The binder covers a mixed surface on a LytTR family DNA-binding domain-containing protein from Paenibacillus. Strands of the target offer aromatic and aliphatic side chains, while its loops offer backbone groups and polar or charged side chains. All structures and binding effects described here come from computation, not measurement, and may be mistaken.

Target sequence: MILTCVKIHDRDGSDSDFVEISLYDVNYIDLWQPTKSRECCPAYHTSTGSYIGLRTLKDISKAYAKYGFKSYDRSTVINENMIKQTETDDRGSKVFFDDGSFVRIRTKL

Starting design, a 91-residue minibinder: GLIRINPKARKVYEQLVKQVLSEPYVSKHIYMLTMAVLPPKEKDYEKAEDAFDRASNKDDEITREQFIEILREFAEKFRLVRAFLEFLLAQ

In silico complex, binder last:
């Protein structure tokens, strides 16, 4: 499944900031704040970069559940097919992906 | 003739316009999403927020006319804002 998204980083302010990504390559999705205000944008995280999405996390988790995406903490959606390992402690879990990145959730896996 | 729009940009503009035109007022959420997508730098997002906050009403919303006037100001500096504004006005 191909998504049209916008780069968060390394933007030049031209059409090249718009990219297509494969949902298969997404490790996890969380919320990104452009400013210090409470307004947030969904962010898709891959091994090659992070991208702004235009759908809500609620809609994302529902639409992509059949592709192995699951919601945690109301703010994080993880592609469970991309999990390399987890480390669980009394405060929650760290979820690691193949590129060595991780996301922290409060759910104990 | 119609200027050819990058297909990826068109898909993003169509999604943003759908949200903007669904209601007579533009919420701070939709505005900040739009202005996070178009200008390329973090400091530009704060300028965009300041512009909204100066124009907004008690319900934290602006009119489409106010939105368009803000876009005209940013379009002077940012080609993606100019392209989006042209797309929006053609709808």
């Amino acid at each position: 499944m191909i998504l049209t998204c916008v780069k968060i980083h390394d933007r030049d302010g031209s059409d090249s900031d718009f990219v297509e990504i494969s949902l298969y390559d997404v490790n996890y999705i969380d919320l990104w704040q452009p400013t210090k205000s409470r307004e947030c944008c969904p962010a898709y995280h891959t091994s090659t970069g992070s991208y702004i999405g235009l759908r809500t996390l609620k809609d994302i988790s529902k639409a992509y559940a059949k592709y192995g995406f699951k919601s945690y903490d109301r703010s994080t959606v993880i592609n469970e097919n991309m999990i390399k390992q987890t480390e669980t402690d009394d405060r929650g879990s760290k979820v690691f992906f193949d590129d060595g990145s991780f996301v922290r959730i409060r759910t104990k896996l | 003739g119609l200027i050819r729009i990058n297909p990826k940009a068109r898909k993003v503009y169509e999604q943003l316009v759908k949200q903007v035109l669904s209601e007579p007022y533009v919420s701070k959420h939709i505005y900040m999403l739009t202005m996070a997508v178009l200008p390329p730098k973090e400091k530009d997002y704060e300028k965009a927020e300041d512009a909204f906050d100066r124009a907004s009403n008690k319900d934290d919303e602006i009119t489409r006319e106010q939105f368009i006037e803000i876009l005209r100001e940013f379009a002077e500096k940012f080609r993606l804002v100019r392209a989006f504004l042209e797309f929006l006005l053609a709808q």

The binder's helix 1 lies across target T4, V6, F18 and L54. Helix 2 meets target P34, E39 and C41, and its end forms backbone hydrogen bonds with target R11. Helix 3 reaches the target's stretch from W32 to S37, and helix 5 sits by target G13, S14 and F18. Each step makes one swap in the working design, the best-scoring binder so far.

## Step 1: L38D

L38D scores far below the starting design. Binder L38, at the end of helix 2, hydrogen-bonds to target R11 through its backbone. Aspartate might seem a natural partner for arginine, but this variant cannot be placed reliably on the target, so there are no new contacts to interpret. Leucine stays.

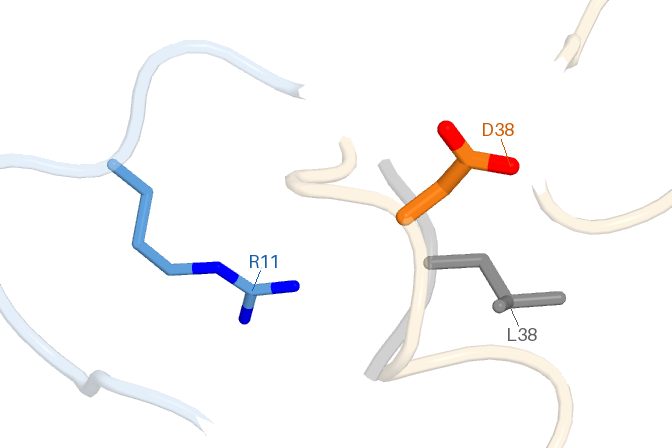
L38D beside target R11, with the old side chain in gray, the new one in orange and the target's residues in blue. These views use one predicted model apiece and draw its polar contacts as dashes; a bond that most other predictions lack is treated as absent in the text.

## Step 2: L16W

In helix 1, L16W is predicted to weaken binding greatly and is dropped. Leucine only grazes target L54, whereas tryptophan rests against it. However, binder K11, V12 and L33 lose their respective contacts with target T4, V6 and L54. The large ring probably gains its contact by pushing its neighbors out of place.

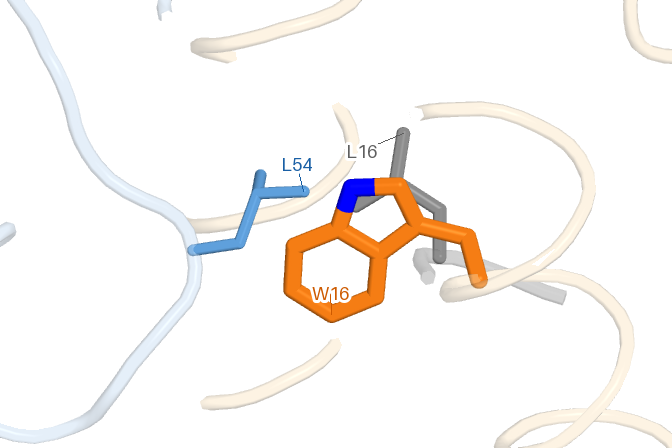
L16W beside target L54.

## Step 3: K28Y

K28Y scores below the working design, so lysine remains. In helix 2, lysine lies against target E39, and tyrosine reaches both E39 and R38. New contacts appear elsewhere, including a salt bridge from binder D53 to target R38, but binder V12, L33 and A36 lose touch with target V6, C41 and P34, respectively. That nonpolar packing may be worth more than what replaces it.

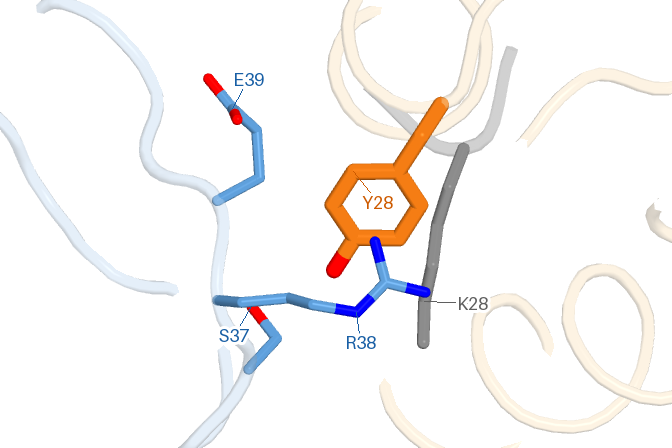
K28Y with target S37, R38 and E39.

## Step 4: L80N

Predicted binding is essentially unchanged by L80N. From helix 5, leucine covers target G13, S14 and F18. Asparagine still meets S14 and F18, and its amide hydrogen-bonds to the backbone of G13 and S14. A polar group must shed water to make such bonds, which may cancel their benefit. The swap is not kept.

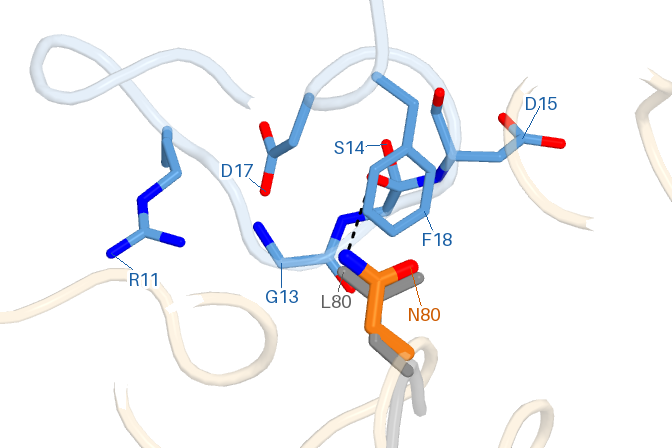
L80N near target G13, S14 and F18.

## Step 5: Q19I

Q19I scores level with the working design and is set aside. Glutamine and isoleucine alike only brush target L54 from this position in helix 1. A more hydrophobic side chain presumably gains little when it buries so little of the target.

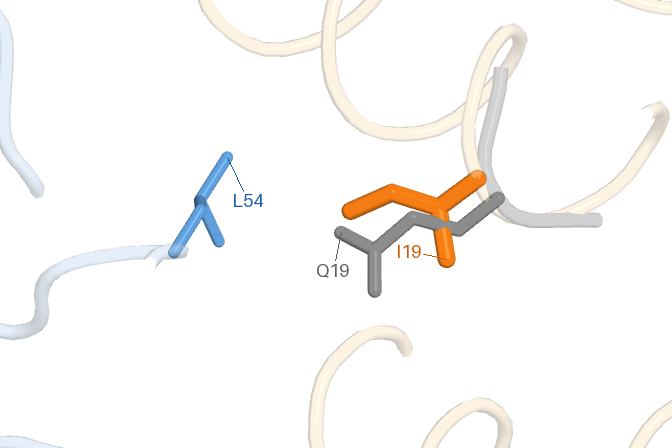
Q19I beside target L54.

## Step 6: L80W

L80W makes no clear difference to predicted binding. Tryptophan keeps leucine's partners, adds target D15 and hydrogen-bonds to the backbone of target G13. Meanwhile, binder N6 loses its contact with D15, so gains and losses may balance. Leucine stays, at a position that accepts quite different side chains.

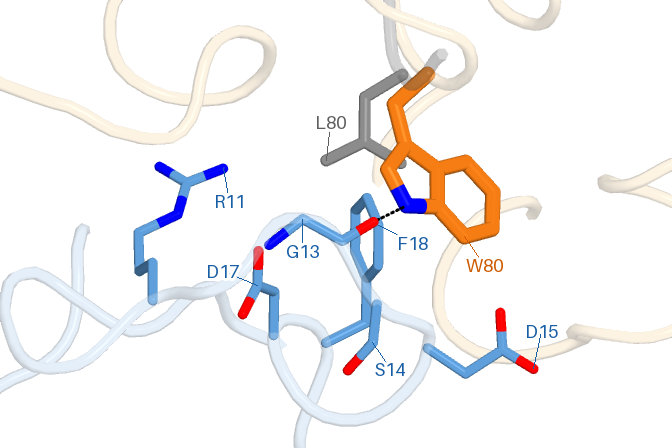
L80W among target G13, S14, D15 and F18.

## Step 7: K8G

K8G is predicted to weaken binding, and lysine is retained. Its long side chain runs from helix 1 along target F18, V19 and E20, while glycine makes no lasting contact. Binder P7 takes over those partners, but binder K11 and V12 lose target T4 and V6. Lost packing and glycine's tendency to loosen helices could both contribute.

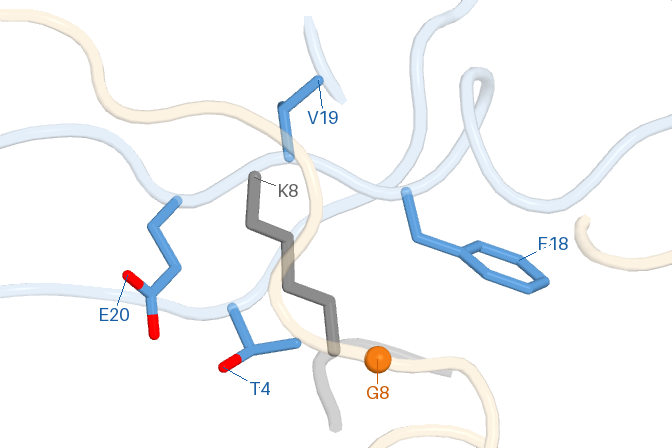
K8G with target T4, F18, V19 and E20.

## Step 8: L38Q

With L38Q, the binder scores below the working design. Glutamine preserves the backbone hydrogen bond to target R11, but binder P39 loses its own, and binder A36 and P40 part from target P34 and G13. Leucine, which is kept, may help shape the end of helix 2 and the following loop.

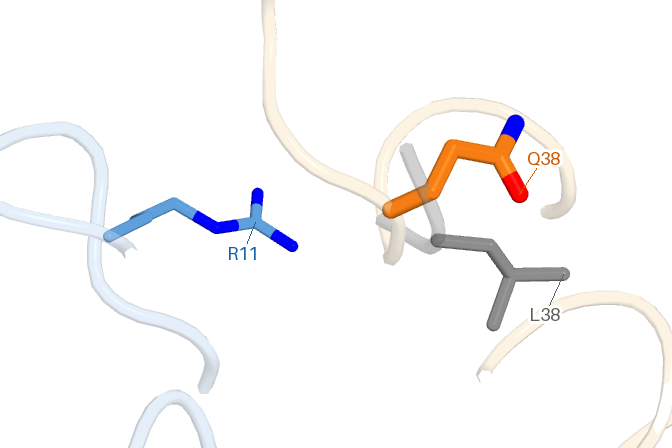
L38Q beside target R11.

## Step 9: E49A

E49A leaves the score about where it was and is not adopted. Glutamate in helix 3 hydrogen-bonds to target T35 and S37, whereas alanine only skims T35. Those bonds may be worth little in competition with water, or a new bond from binder E46 to the backbone of target K36 may compensate.

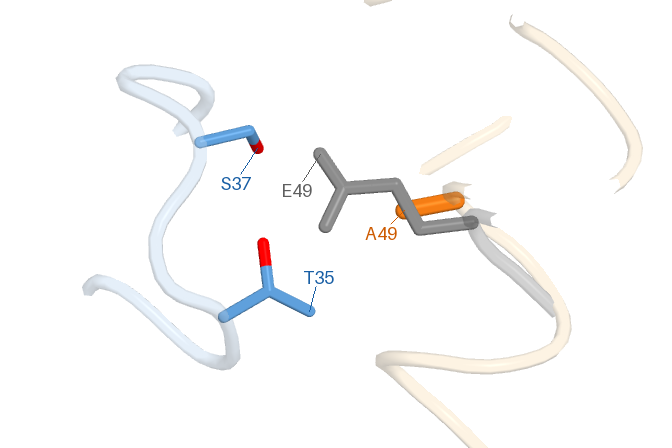
E49A with target T35 and S37.

## Step 10: R79F

R79F is predicted to bind about as well as the working design. Arginine in helix 5 leans on target G13 and S14, while phenylalanine makes only glancing contact with G13 and D15. This small, polar stretch seems to offer an aromatic ring little to cover. Arginine remains.

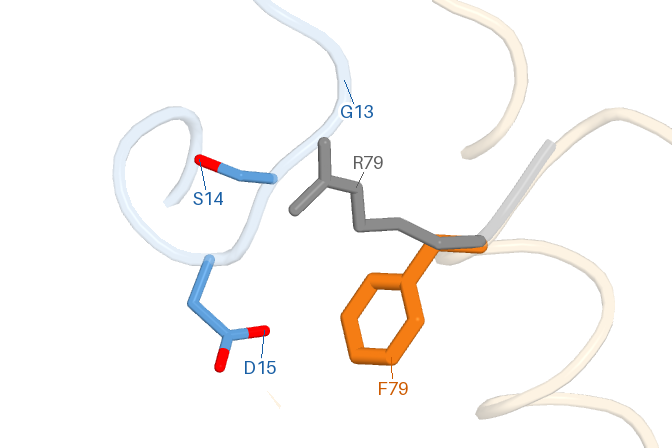
R79F near target G13, S14 and D15.

## Step 11: K28P

K28P scores on a par with the working design and is not carried forward. Proline often disrupts helices, yet here it maintains the contact with target E39. Lysine's charge therefore looks dispensable. Proline also preserves the nonpolar contacts lost with tyrosine, supporting the idea that tyrosine's problem is disturbed packing.

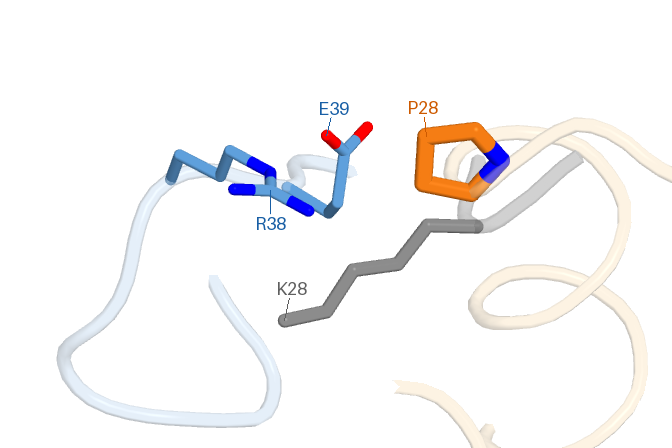
K28P beside target R38 and E39.

## Step 12: Y45S

Y45S has little effect on predicted binding, and the working design is unchanged. Tyrosine in helix 3 rests on target W32 and P34, while serine scarcely reaches P34 and T35. The ring's contacts apparently contribute less than their appearance suggests.

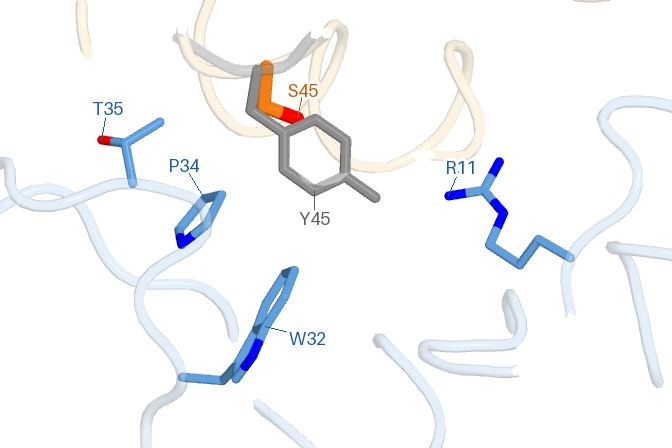
Y45S with target R11, W32, P34 and T35.

## Step 13: L38Y

L38Y is predicted to weaken binding and is discarded. Tyrosine reaches target F18 but gives up the backbone bond to target R11. As with glutamine, binder A36, P39 and P40 lose contacts. Since charged, polar and aromatic replacements all fall short, leucine's aliphatic shape probably suits the local fold.

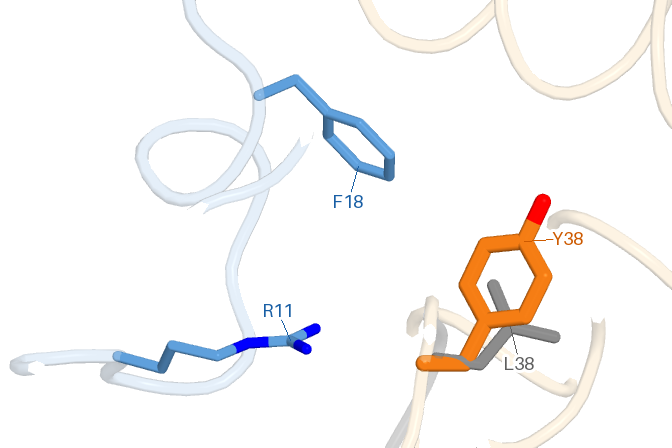
L38Y with target R11 and F18.

## Step 14: A9Q

A9Q scores above the working design and is carried forward. Both side chains contact target F18 from helix 1, but glutamine has more surface to lay against the ring. Binder N6 also gains a hydrogen bond to target D15. These changes may outweigh the loss of binder K11's salt bridge to target E20 and binder R79's packing against target G13.

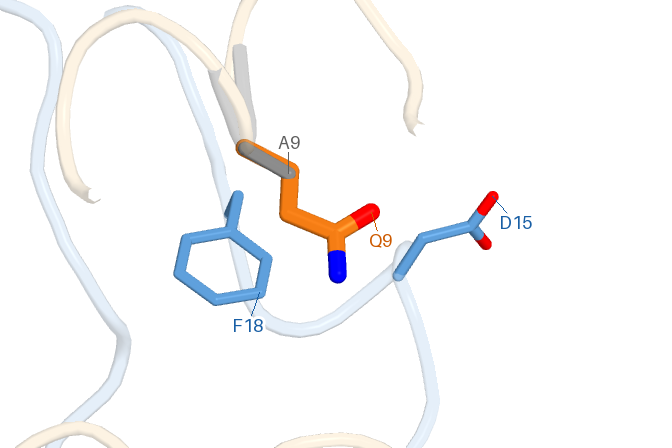
A9Q with target D15 and F18.

## Step 15: R79E

Added to the A9Q design, R79E leaves predicted binding much the same and is not kept. Arginine now only grazes target G13 and S14, and glutamate only G13. Tolerance of both a charge reversal and an aromatic ring suggests that this position is peripheral.

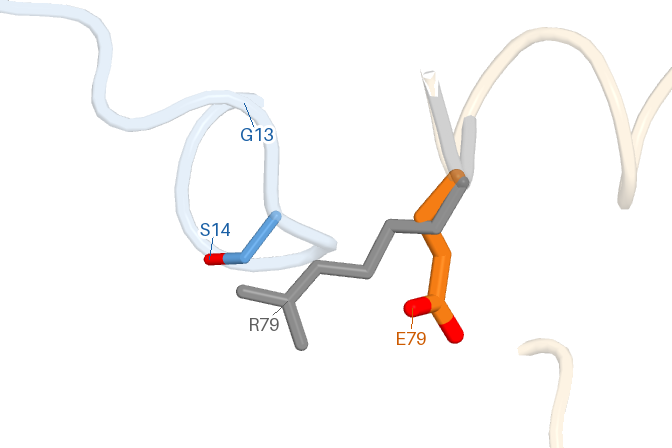
R79E near target G13 and S14.

## Step 16: Y45R

Y45R is predicted to strengthen binding, making A9Q/Y45R the working design. Arginine preserves tyrosine's packing against target W32 and P34 and adds a hydrogen bond to the backbone of P34. Its long stem and hydrogen-bonding tip may supply a combination that neither tyrosine nor serine achieves here. The gain comes despite the nearby positive charge of target R11.

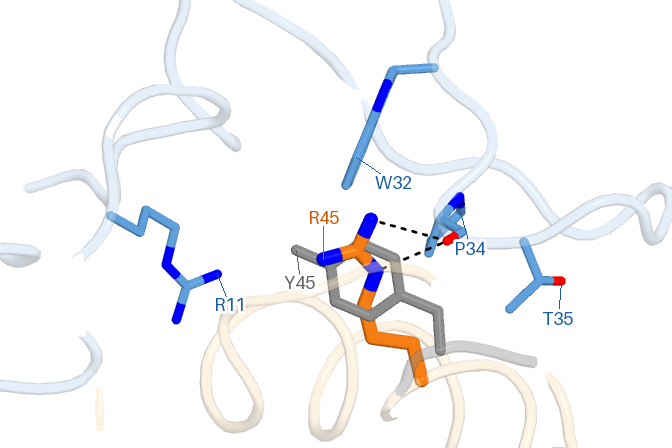
Y45R with target R11, W32, P34 and T35.

## Step 17: M32R

M32R scores below the working design, so methionine stays. Both residues lie against target E39 from helix 2, and arginine adds a salt bridge to it and a hydrogen bond to target S37. However, binder K28, L33 and E49 lose packing against target E39, C41 and T35, respectively. The new polar bonds may not repay that loss and the cost of taking a charge out of water.

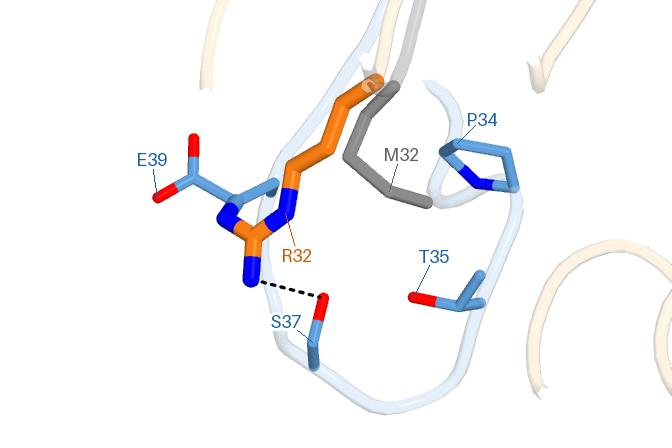
M32R among target P34, T35, S37 and E39.

## Step 18: E49S

The score holds roughly steady with E49S, which is not adopted. Serine loses glutamate's hydrogen bonds to target T35 and S37, while binder E46 engages the backbone of target K36. This echoes the alanine swap and suggests that helix 3 has alternative ways to hold this loop.

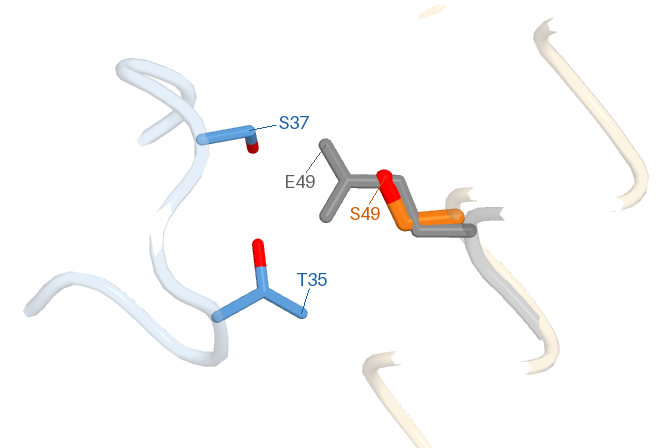
E49S with target T35 and S37.

## Step 19: P39L

P39L scores above the working design and is kept. In the loop after helix 2, both proline and leucine make only faint contact with target R11, so direct contacts do not explain the gain. Nearby, binder A36 gains target W32, binder V37 trades target I52 for F18, and binder R45 no longer sits close to R11, although binder L38 loses its backbone bond. Removing proline's rigid ring may let the segment settle more favorably.

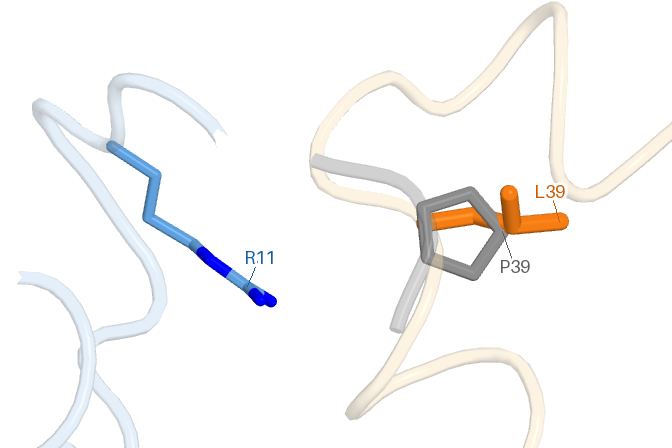
P39L beside target R11.

## The resulting design

The best design overall is A9Q/Y45R/P39L, which scores far above the start and has a confidently predicted interface.

Final sequence: GLIRINPKQRKVYEQLVKQVLSEPYVSKHIYMLTMAVLLPKEKDREKAEDAFDRASNKDDEITREQFIEILREFAEKFRLVRAFLEFLLAQ

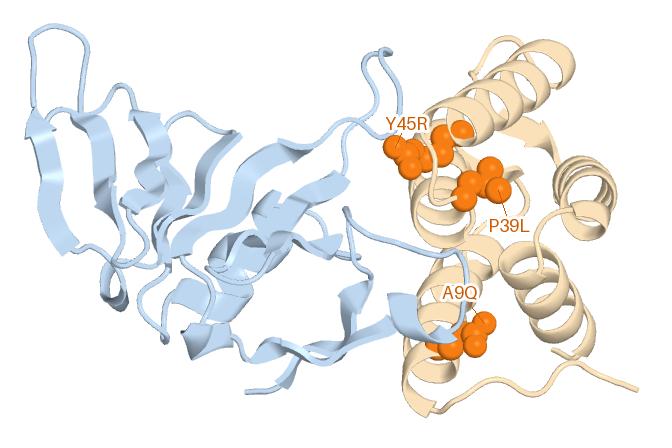
The final complex, with the target in pale blue, the binder in pale orange and the side chains of A9Q/Y45R/P39L as orange spheres.

## What this target wants

The predictions favor close packing over the target's T4, V6, F18, C41 and L54, supplied largely by binder K8, Q9, V12, L33 and V37. Near target F18, side chains with reach do better: lysine over glycine at binder position 8, and glutamine over alanine at 9. The aliphatic residues at 12, 33 and 37 are never swapped, so their importance is inferred from contacts.

Target R11 is held by the backbone of binder A36 and V37, and the predictions prefer leucine at both 38 and 39, probably for the shape it gives that segment. At binder position 45 they favor arginine, which can lie against target W32 and P34 while bonding to the backbone. Binder positions 19, 49, 79 and 80 tolerate the alternatives tried.

The swaps to avoid, by these predictions, are bulky aromatics at binder positions 16 and 28, glycine at 8, arginine at 32, and aspartate, glutamine or tyrosine at 38. Several of these make new contacts of their own, but at the expense of neighboring packing that this target appears to value more.